The target is a CBS domain-containing protein from Gammaproteobacteria: MKRTARDILKEKGGHMVTISSEATVYQAVKIMTQNRVGSIVVVDEGRIVGIWTERDLMYRVIDEGFNPKTELIGHTMTKTLISANVNDQAFQLYDKFLGRRIRHLLIEEDGEYVGILSVGDVMRANLQQRAEEYKDLNEMVSLEYYENWKVQHDGALR

The starting nanobody, numbered sequentially along its chain: QLQLVETGGGLVKPGGSLRLSCVVSGFTSSRGYMAWVRQAPGKELEWVSSINRRGGNGYYEDSVKGRFTISTDNAKNTLYLQMSSLKPEDTAVYYCARALFIFTVSGLHHWGQGTQVTVSS

A model of the two together, with the target as the first chain:
Amino acid sequence: MKRTARDILKEKGGHMVTISSEATVYQAVKIMTQNRVGSIVVVDEGRIVGIWTERDLMYRVIDEGFNPKTELIGHTMTKTLISANVNDQAFQLYDKFLGRRIRHLLIEEDGEYVGILSVGDVMRANLQQRAEEYKDLNEMVSLEYYENWKVQHDGALR
Amino acid sequence: QLQLVETGGGLVKPGGSLRLSCVVSGFTSSRGYMAWVRQAPGKELEWVSSINRRGGNGYYEDSVKGRFTISTDNAKNTLYLQMSSLKPEDTAVYYCARALFIFTVSGLHHWGQGTQVTVSS
Repeated sequence: MKRTARDILKEKGGHMVTISSEATVYQAVKIMTQNRVGSIVVVDEGRIVGIWTERDLMYRVIDEGFNPKTELIGHTMTKTLISANVNDQAFQLYDKFLGRRIRHLLIEEDGEYVGILSVGDVMRANLQQRAEEYKDLNEMVSLEYYENWKVQHDGALR
Repeated sequence: QLQLVETGGGLVKPGGSLRLSCVVSGFTSSRGYMAWVRQAPGKELEWVSSINRRGGNGYYEDSVKGRFTISTDNAKNTLYLQMSSLKPEDTAVYYCARALFIFTVSGLHHWGQGTQVTVSS
């Protein structure tokens, strides 16, 4: 059973948070901590214009003169939007996460962004899928092993 | 500017049907998604269904799948939600909106005023 980005988006559900490019770093961090998310989608006039992440904060927090209450998200956000297709499978998403050294991907369908996935989202879905596969395989193997054992040991005690 | 007007709500008994309409004006883009969302009294906003403006498959929240059908009529700039087998749990104000994302209430913008759906004995 091959999960796609579309499937993972549906399973993730929940709240995706957005913020204006004119908001401060302080406002973004406050929203991100309240919602327990590592990234926030930057939206201006109904358009996605960037992504701002914990990593963006890390790269700026030691700069002299950095003040989260005055620093604008629009000045520090990631403007180069890396995306994947809704039909991409987990391994294709991992290729982009690893190859681009990013932790968040916009997901698109027919030239429109329809969601966002983190590495954690994909890992969670992958672990759930593997747990089901291992459960099913273990049940099949256990039944097969018992039947084979039974045939080999029927009749004579040794 | 973009204006959305929902109609078609009303009082209906359990098991009944309603068809909601959302007339879209001032909106010229053929791209993107439209959504139906709902809010029951005292509850948070809940995503119900989405569809690409160009048509195609609708997406549905699990509790309404099989009972609700989202569709568009681009000649009339109208979004529809056909609701069947209505349950008391479906009682809410229903809104249509333009959506940035599917499967969620996040990233919705440009809302209608809403239309009340009440399912009661």

All structures and binding effects here come from computation, not measurement.

In terms of binding, is Phe101Met/Phe103Ile an improvement or a regression over the starting design, the first reference?

Prediction: A large regression. In the reference's CDR3, Phe101 rests against target Met16, Thr18, Val41, Ile48, Val114 and Gly115, and Phe103 against target Arg6, Leu9 and Lys10. The variant cannot be placed reliably, suggesting that hydrophobicity alone cannot replace this pair of rings.

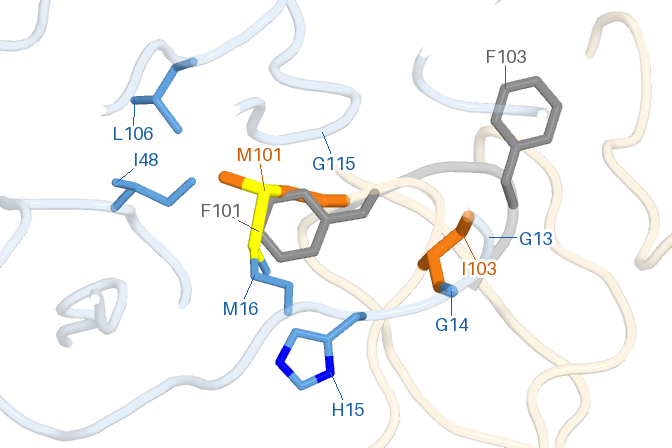
Phe101Met/Phe103Ile, with old side chains gray, new ones orange, and target residues, including Met16 and Ile48, blue. These views use one predicted model apiece and draw its polar contacts as dashes; the discussion ignores those that don't recur across predictions.

Is the Val105Gln variant predicted to be the better binder here?

Prediction: No, worse. Val105 in CDR3 has no lasting contact with the target, and the variant's placement is uncertain, so contacts do not explain the loss.

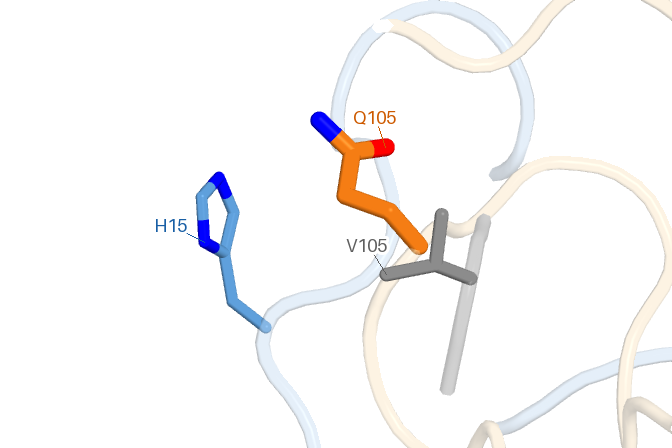
Val105Gln with target His15.

How does Tyr33Leu/Tyr59Asp rate: better binder, worse binder, or equivalent?

Prediction: A better binder, and the new reference. In CDR1, Leu33 keeps tyrosine's contact with target Val114 but loses its hydrogen bond to target Glu109. In CDR2, Asp59 trades hydrogen bonds to target Arg6 and Glu109 for a salt bridge with Arg6, while sitting near the like-charged Glu109. Neither mutation can be credited alone.

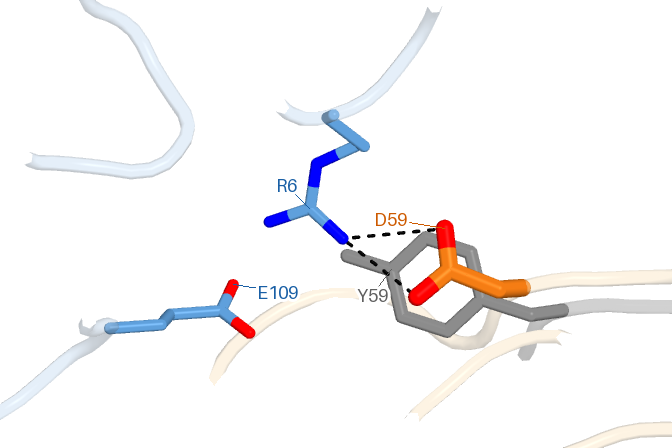
Tyr59Asp with target Arg6 and Glu109.

Is Arg31Asn/Asn52Lys an improvement or a regression over the reference?

Prediction: Neither; it performs on par, and the reference stays. Asn31 in CDR1 gives up arginine's salt bridge with target Glu112. Lys52 in CDR2 replaces a hydrogen bond to the backbone of target Glu109 with salt bridges to Glu109 and Asp110. Gain and loss on this acidic patch may cancel.

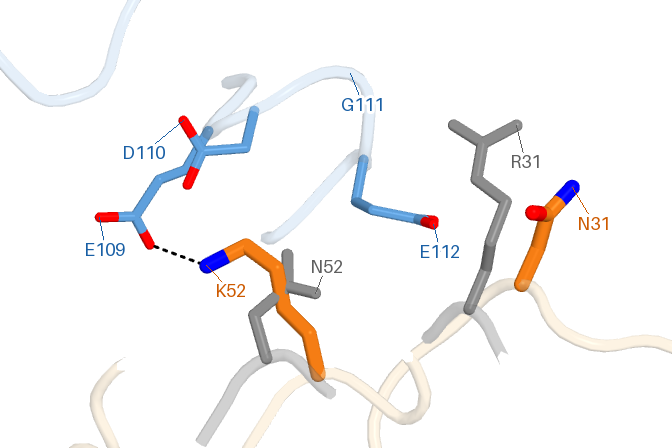
Arg31Asn/Asn52Lys with target Glu109 through Glu112.

Is Phe101Tyr/Phe103Leu expected to bind better than the reference?

Prediction: No, far worse. The reference's rings cover the target's Met16 patch and Arg6–Lys10 helix segment, whereas the variant finds no dependable binding position. A hydroxyl on a largely nonpolar surface, a smaller side chain against the helix, or both could be responsible.

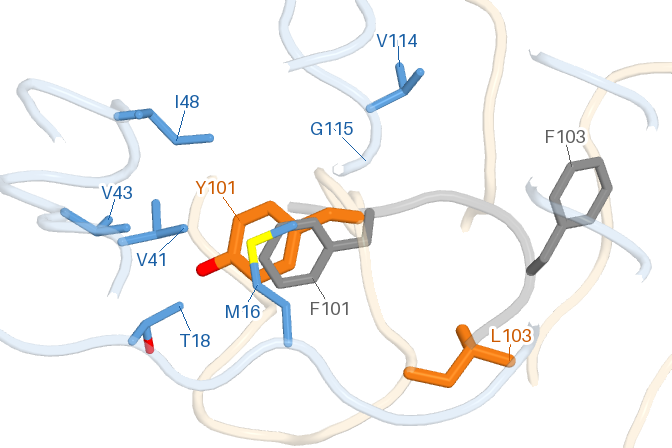
Phe101Tyr/Phe103Leu with target Met16, Thr18, Val41 and Ile48.

Is Phe101Gln/Phe103Asp a better binder, a worse binder, or equivalent?

Prediction: A far worse binder. No trustworthy arrangement of the complex emerges. A polar amide and a small carboxylate are costly to take out of water, and probably cannot reproduce the rings' packing around target Met16 and Leu9.

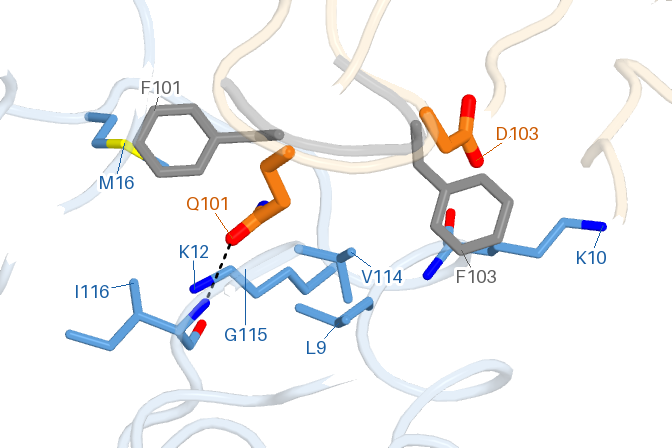
Phe101Gln/Phe103Asp with target Leu9, Lys10, Met16 and Val114.

For binding, is His109Tyr an improvement or a regression?

Prediction: An improvement, which becomes the reference. Tyr109 in CDR3 lies against target Gly46 as histidine does, and adds a hydrogen bond to its backbone. Binder Arg54 also gains contact with target Glu112. The mutation earns the credit, though removing histidine could matter more than either new contact.

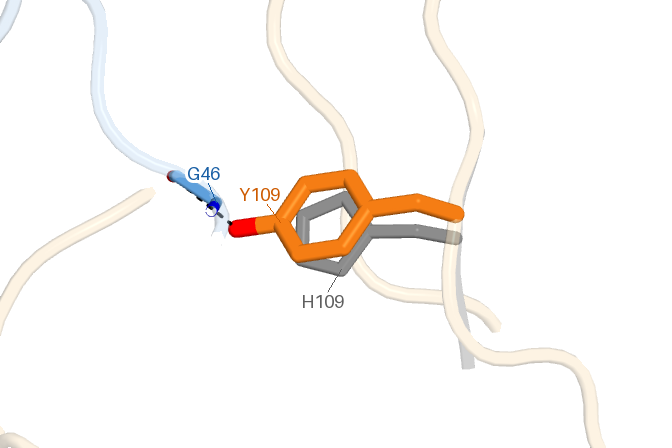
His109Tyr with target Gly46.

Is Arg54Lys/Phe103Gly predicted to be the better binder?

Prediction: No, worse. Lys54 in CDR2 exchanges contact with target Glu112 for a hydrogen bond to the backbone of target Asp110. Gly103 only grazes target Lys10 and Gly13, and the salt bridge from binder Asp62 to Lys10 disappears. Losing the ring against the helix is a likely cause, though it is not isolated.

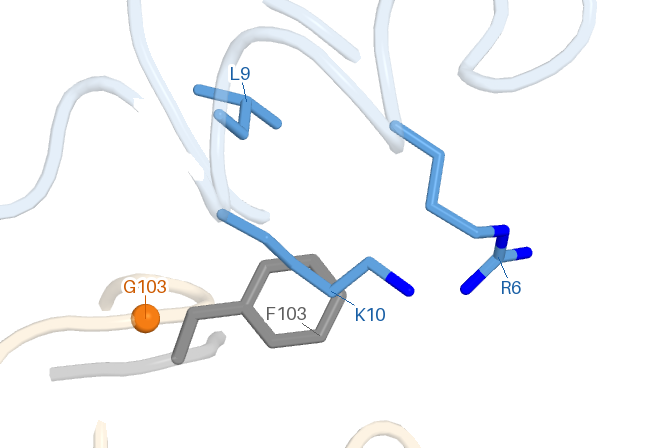
Phe103Gly with target Arg6, Leu9 and Lys10.

How does Arg31Lys/Phe101Tyr compare: better, worse, or equivalent?

Prediction: A worse binder. Lys31 keeps the positive charge but not the salt bridge to target Glu112. Tyr101 still meets target Met16, Val114 and Gly115 but loses Thr18 and Val41. Both variants carrying Tyr101 fare poorly, hinting that its hydroxyl suits this patch badly, although each has a second mutation.

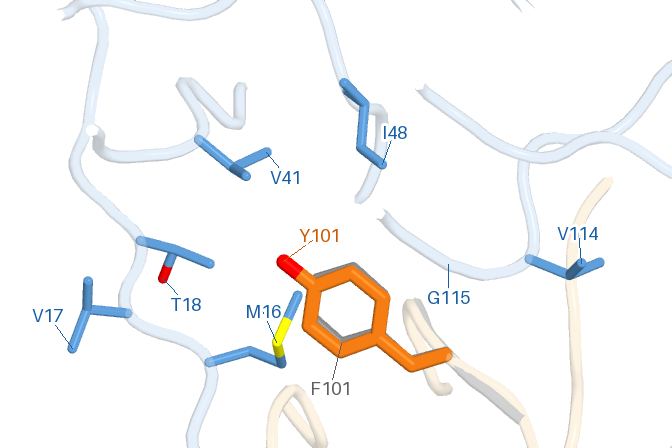
Phe101Tyr with target Met16, Thr18, Val41 and Val114.

Is Phe103Gly/Thr104Ser an improvement or a regression in binding?

Prediction: A regression. Phenylalanine's packing against target Arg6, Leu9 and Lys10 dwindles to glancing contact. Ser104 hydrogen-bonds to the backbone of target Gly14, which threonine only brushes, and binder Trp47 and Asp59 gain packing against the helix. These additions apparently cannot make up for the missing ring.

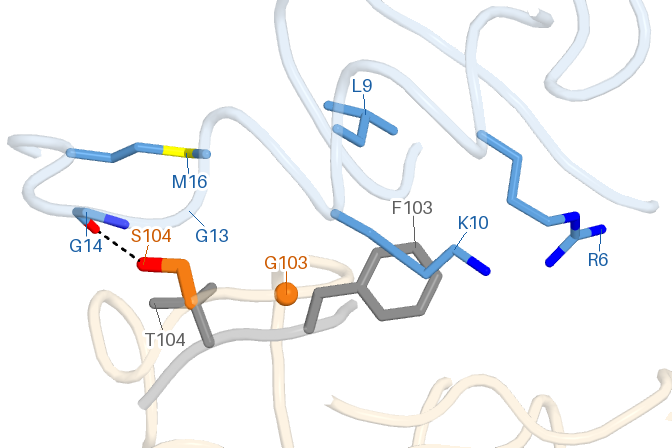
Phe103Gly/Thr104Ser with target Arg6, Leu9, Lys10 and Gly14.

Is the Arg31Trp/Ile102Gln variant expected to be the better binder?

Prediction: No, worse. Trp31 loses the salt bridge to target Glu112 and finds no stable partner. Gln102 in CDR3 keeps the backbone-to-backbone hydrogen bond with target Val114 and adds a hydrogen bond to target Glu109, but lacks isoleucine's contact with target Leu9. Either loss could outweigh the new bond.

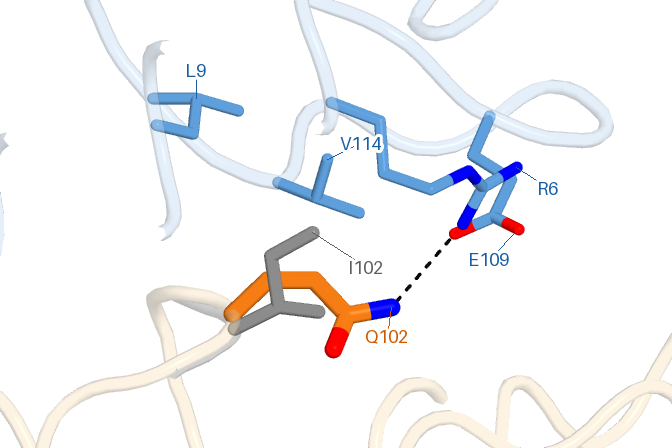
Ile102Gln with target Arg6, Leu9, Glu109 and Val114.

Does Leu100Ile/Ser106Arg make a better, worse, or equivalent binder?

Prediction: Equivalent, so neither CDR3 mutation is kept. Ile100 stays on target Val43 and swaps target Gly46 for Ile48, a similar hydrophobic role. Arg106 presses against target Gly14 and Met16, which serine only skims, and hydrogen-bonds to target Asn35. The added contacts bring no evident net benefit.

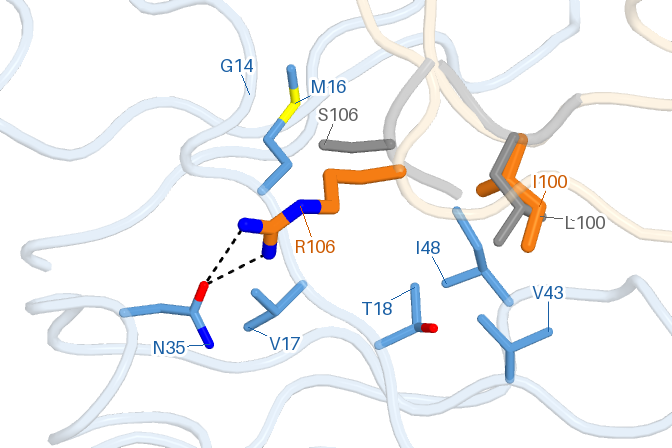
Leu100Ile/Ser106Arg with target Gly14, Met16, Asn35, Val43 and Ile48.

Is Tyr109Asp an improvement or a regression over the reference?

Prediction: Neither; it binds on par, and Tyr109 stays. Asp109 scarcely reaches target Gly46 and loses the hydrogen bond, while binder Arg54 no longer rests on target Glu112. Those contacts therefore seem dispensable, and do not explain tyrosine's advantage over histidine.

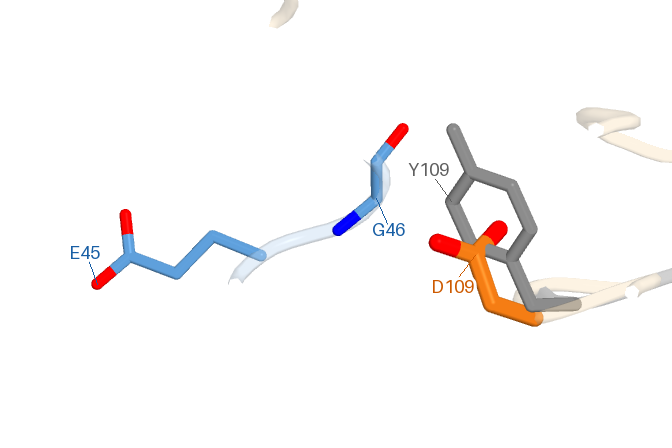
Tyr109Asp with target Glu45 and Gly46.

Is Gly56Asn predicted to bind better?

Prediction: No, comparably, and the reference is unchanged. Gly56 in CDR2 has only a faint contact with target Asp110, and Asn56 has no consistent partner. Although contacts shift elsewhere, with binder Ser106 engaging target Met16, this position appears peripheral.

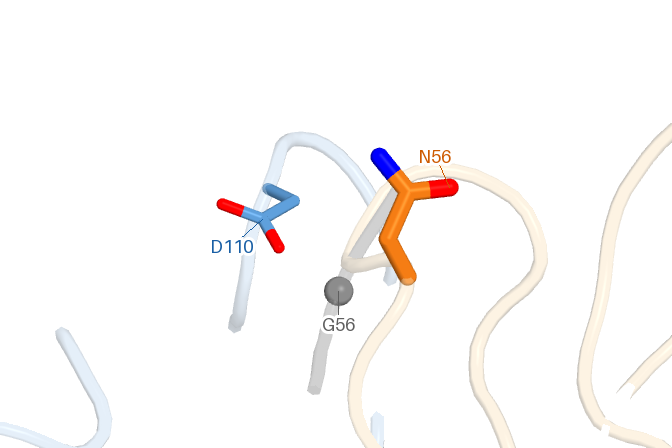
Gly56Asn with target Asp110.

How does Asn52Gln/Asp59Tyr rate: better binder, worse binder, or equivalent?

Prediction: A better binder, and the new reference. Gln52, like asparagine, hydrogen-bonds to the backbone of target Glu109 and touches target Glu112. The restored Tyr59 gives up the salt bridge with target Arg6, but packs against and hydrogen-bonds to both Arg6 and Glu109. Relieving charge repulsion near Glu109 may help, as may the longer Gln52. The earlier gain from Tyr33Leu/Tyr59Asp thus need not have come from aspartate.

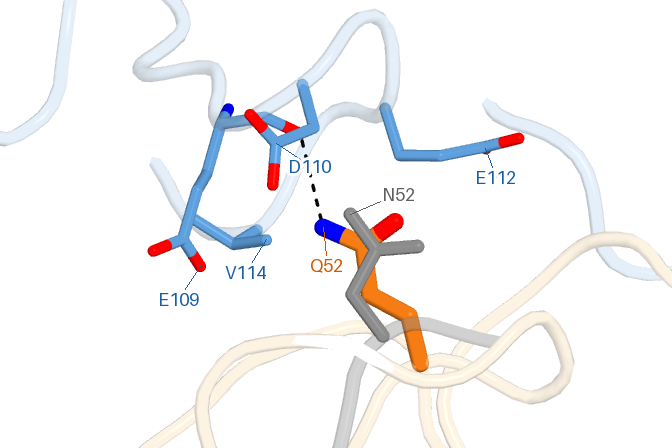
Asn52Gln with target Glu109, Asp110, Glu112 and Val114.

The best design overall carries Tyr33Leu/Asn52Gln/His109Tyr and is predicted to bind far better than the start, with moderate confidence in its modelled interface.

Its sequence: QLQLVETGGGLVKPGGSLRLSCVVSGFTSSRGLMAWVRQAPGKELEWVSSIQRRGGNGYYEDSVKGRFTISTDNAKNTLYLQMSSLKPEDTAVYYCARALFIFTVSGLYHWGQGTQVTVSS

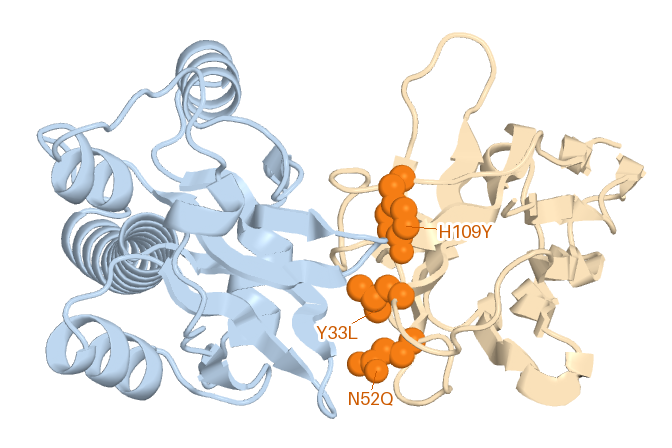
The final complex, with the target pale blue, the binder pale orange, and side chains that differ from the start as orange spheres.

What does this target want from a binder?

The predictions favor a hydrophobic CDR3 core: Phe101 on target Met16, Thr18 and Gly115, Ile102 against target Leu9 and paired with the backbone of target Val114, and Phe103 along the helix bearing target Arg6, Leu9 and Lys10. Every variant altering this core fares worse, though none changes just one residue.

Around the core, they favor a combination of nonpolar Leu33 on target Val114 with neutral hydrogen-bonding Gln52 and Tyr59 at target Glu109. The best design also retains complementary charges, with binder Arg31 and Arg54 facing target Glu112, and framework Asp62 facing target Lys10. At binder position 109, tyrosine is favored over histidine, with aspartate about as good as tyrosine, while positions 56, 100 and 106 tolerate the changes tried.

The predictions argue against making the two phenylalanines smaller or more polar, against glutamine at binder position 105, and against giving up core packing for extra hydrogen bonds.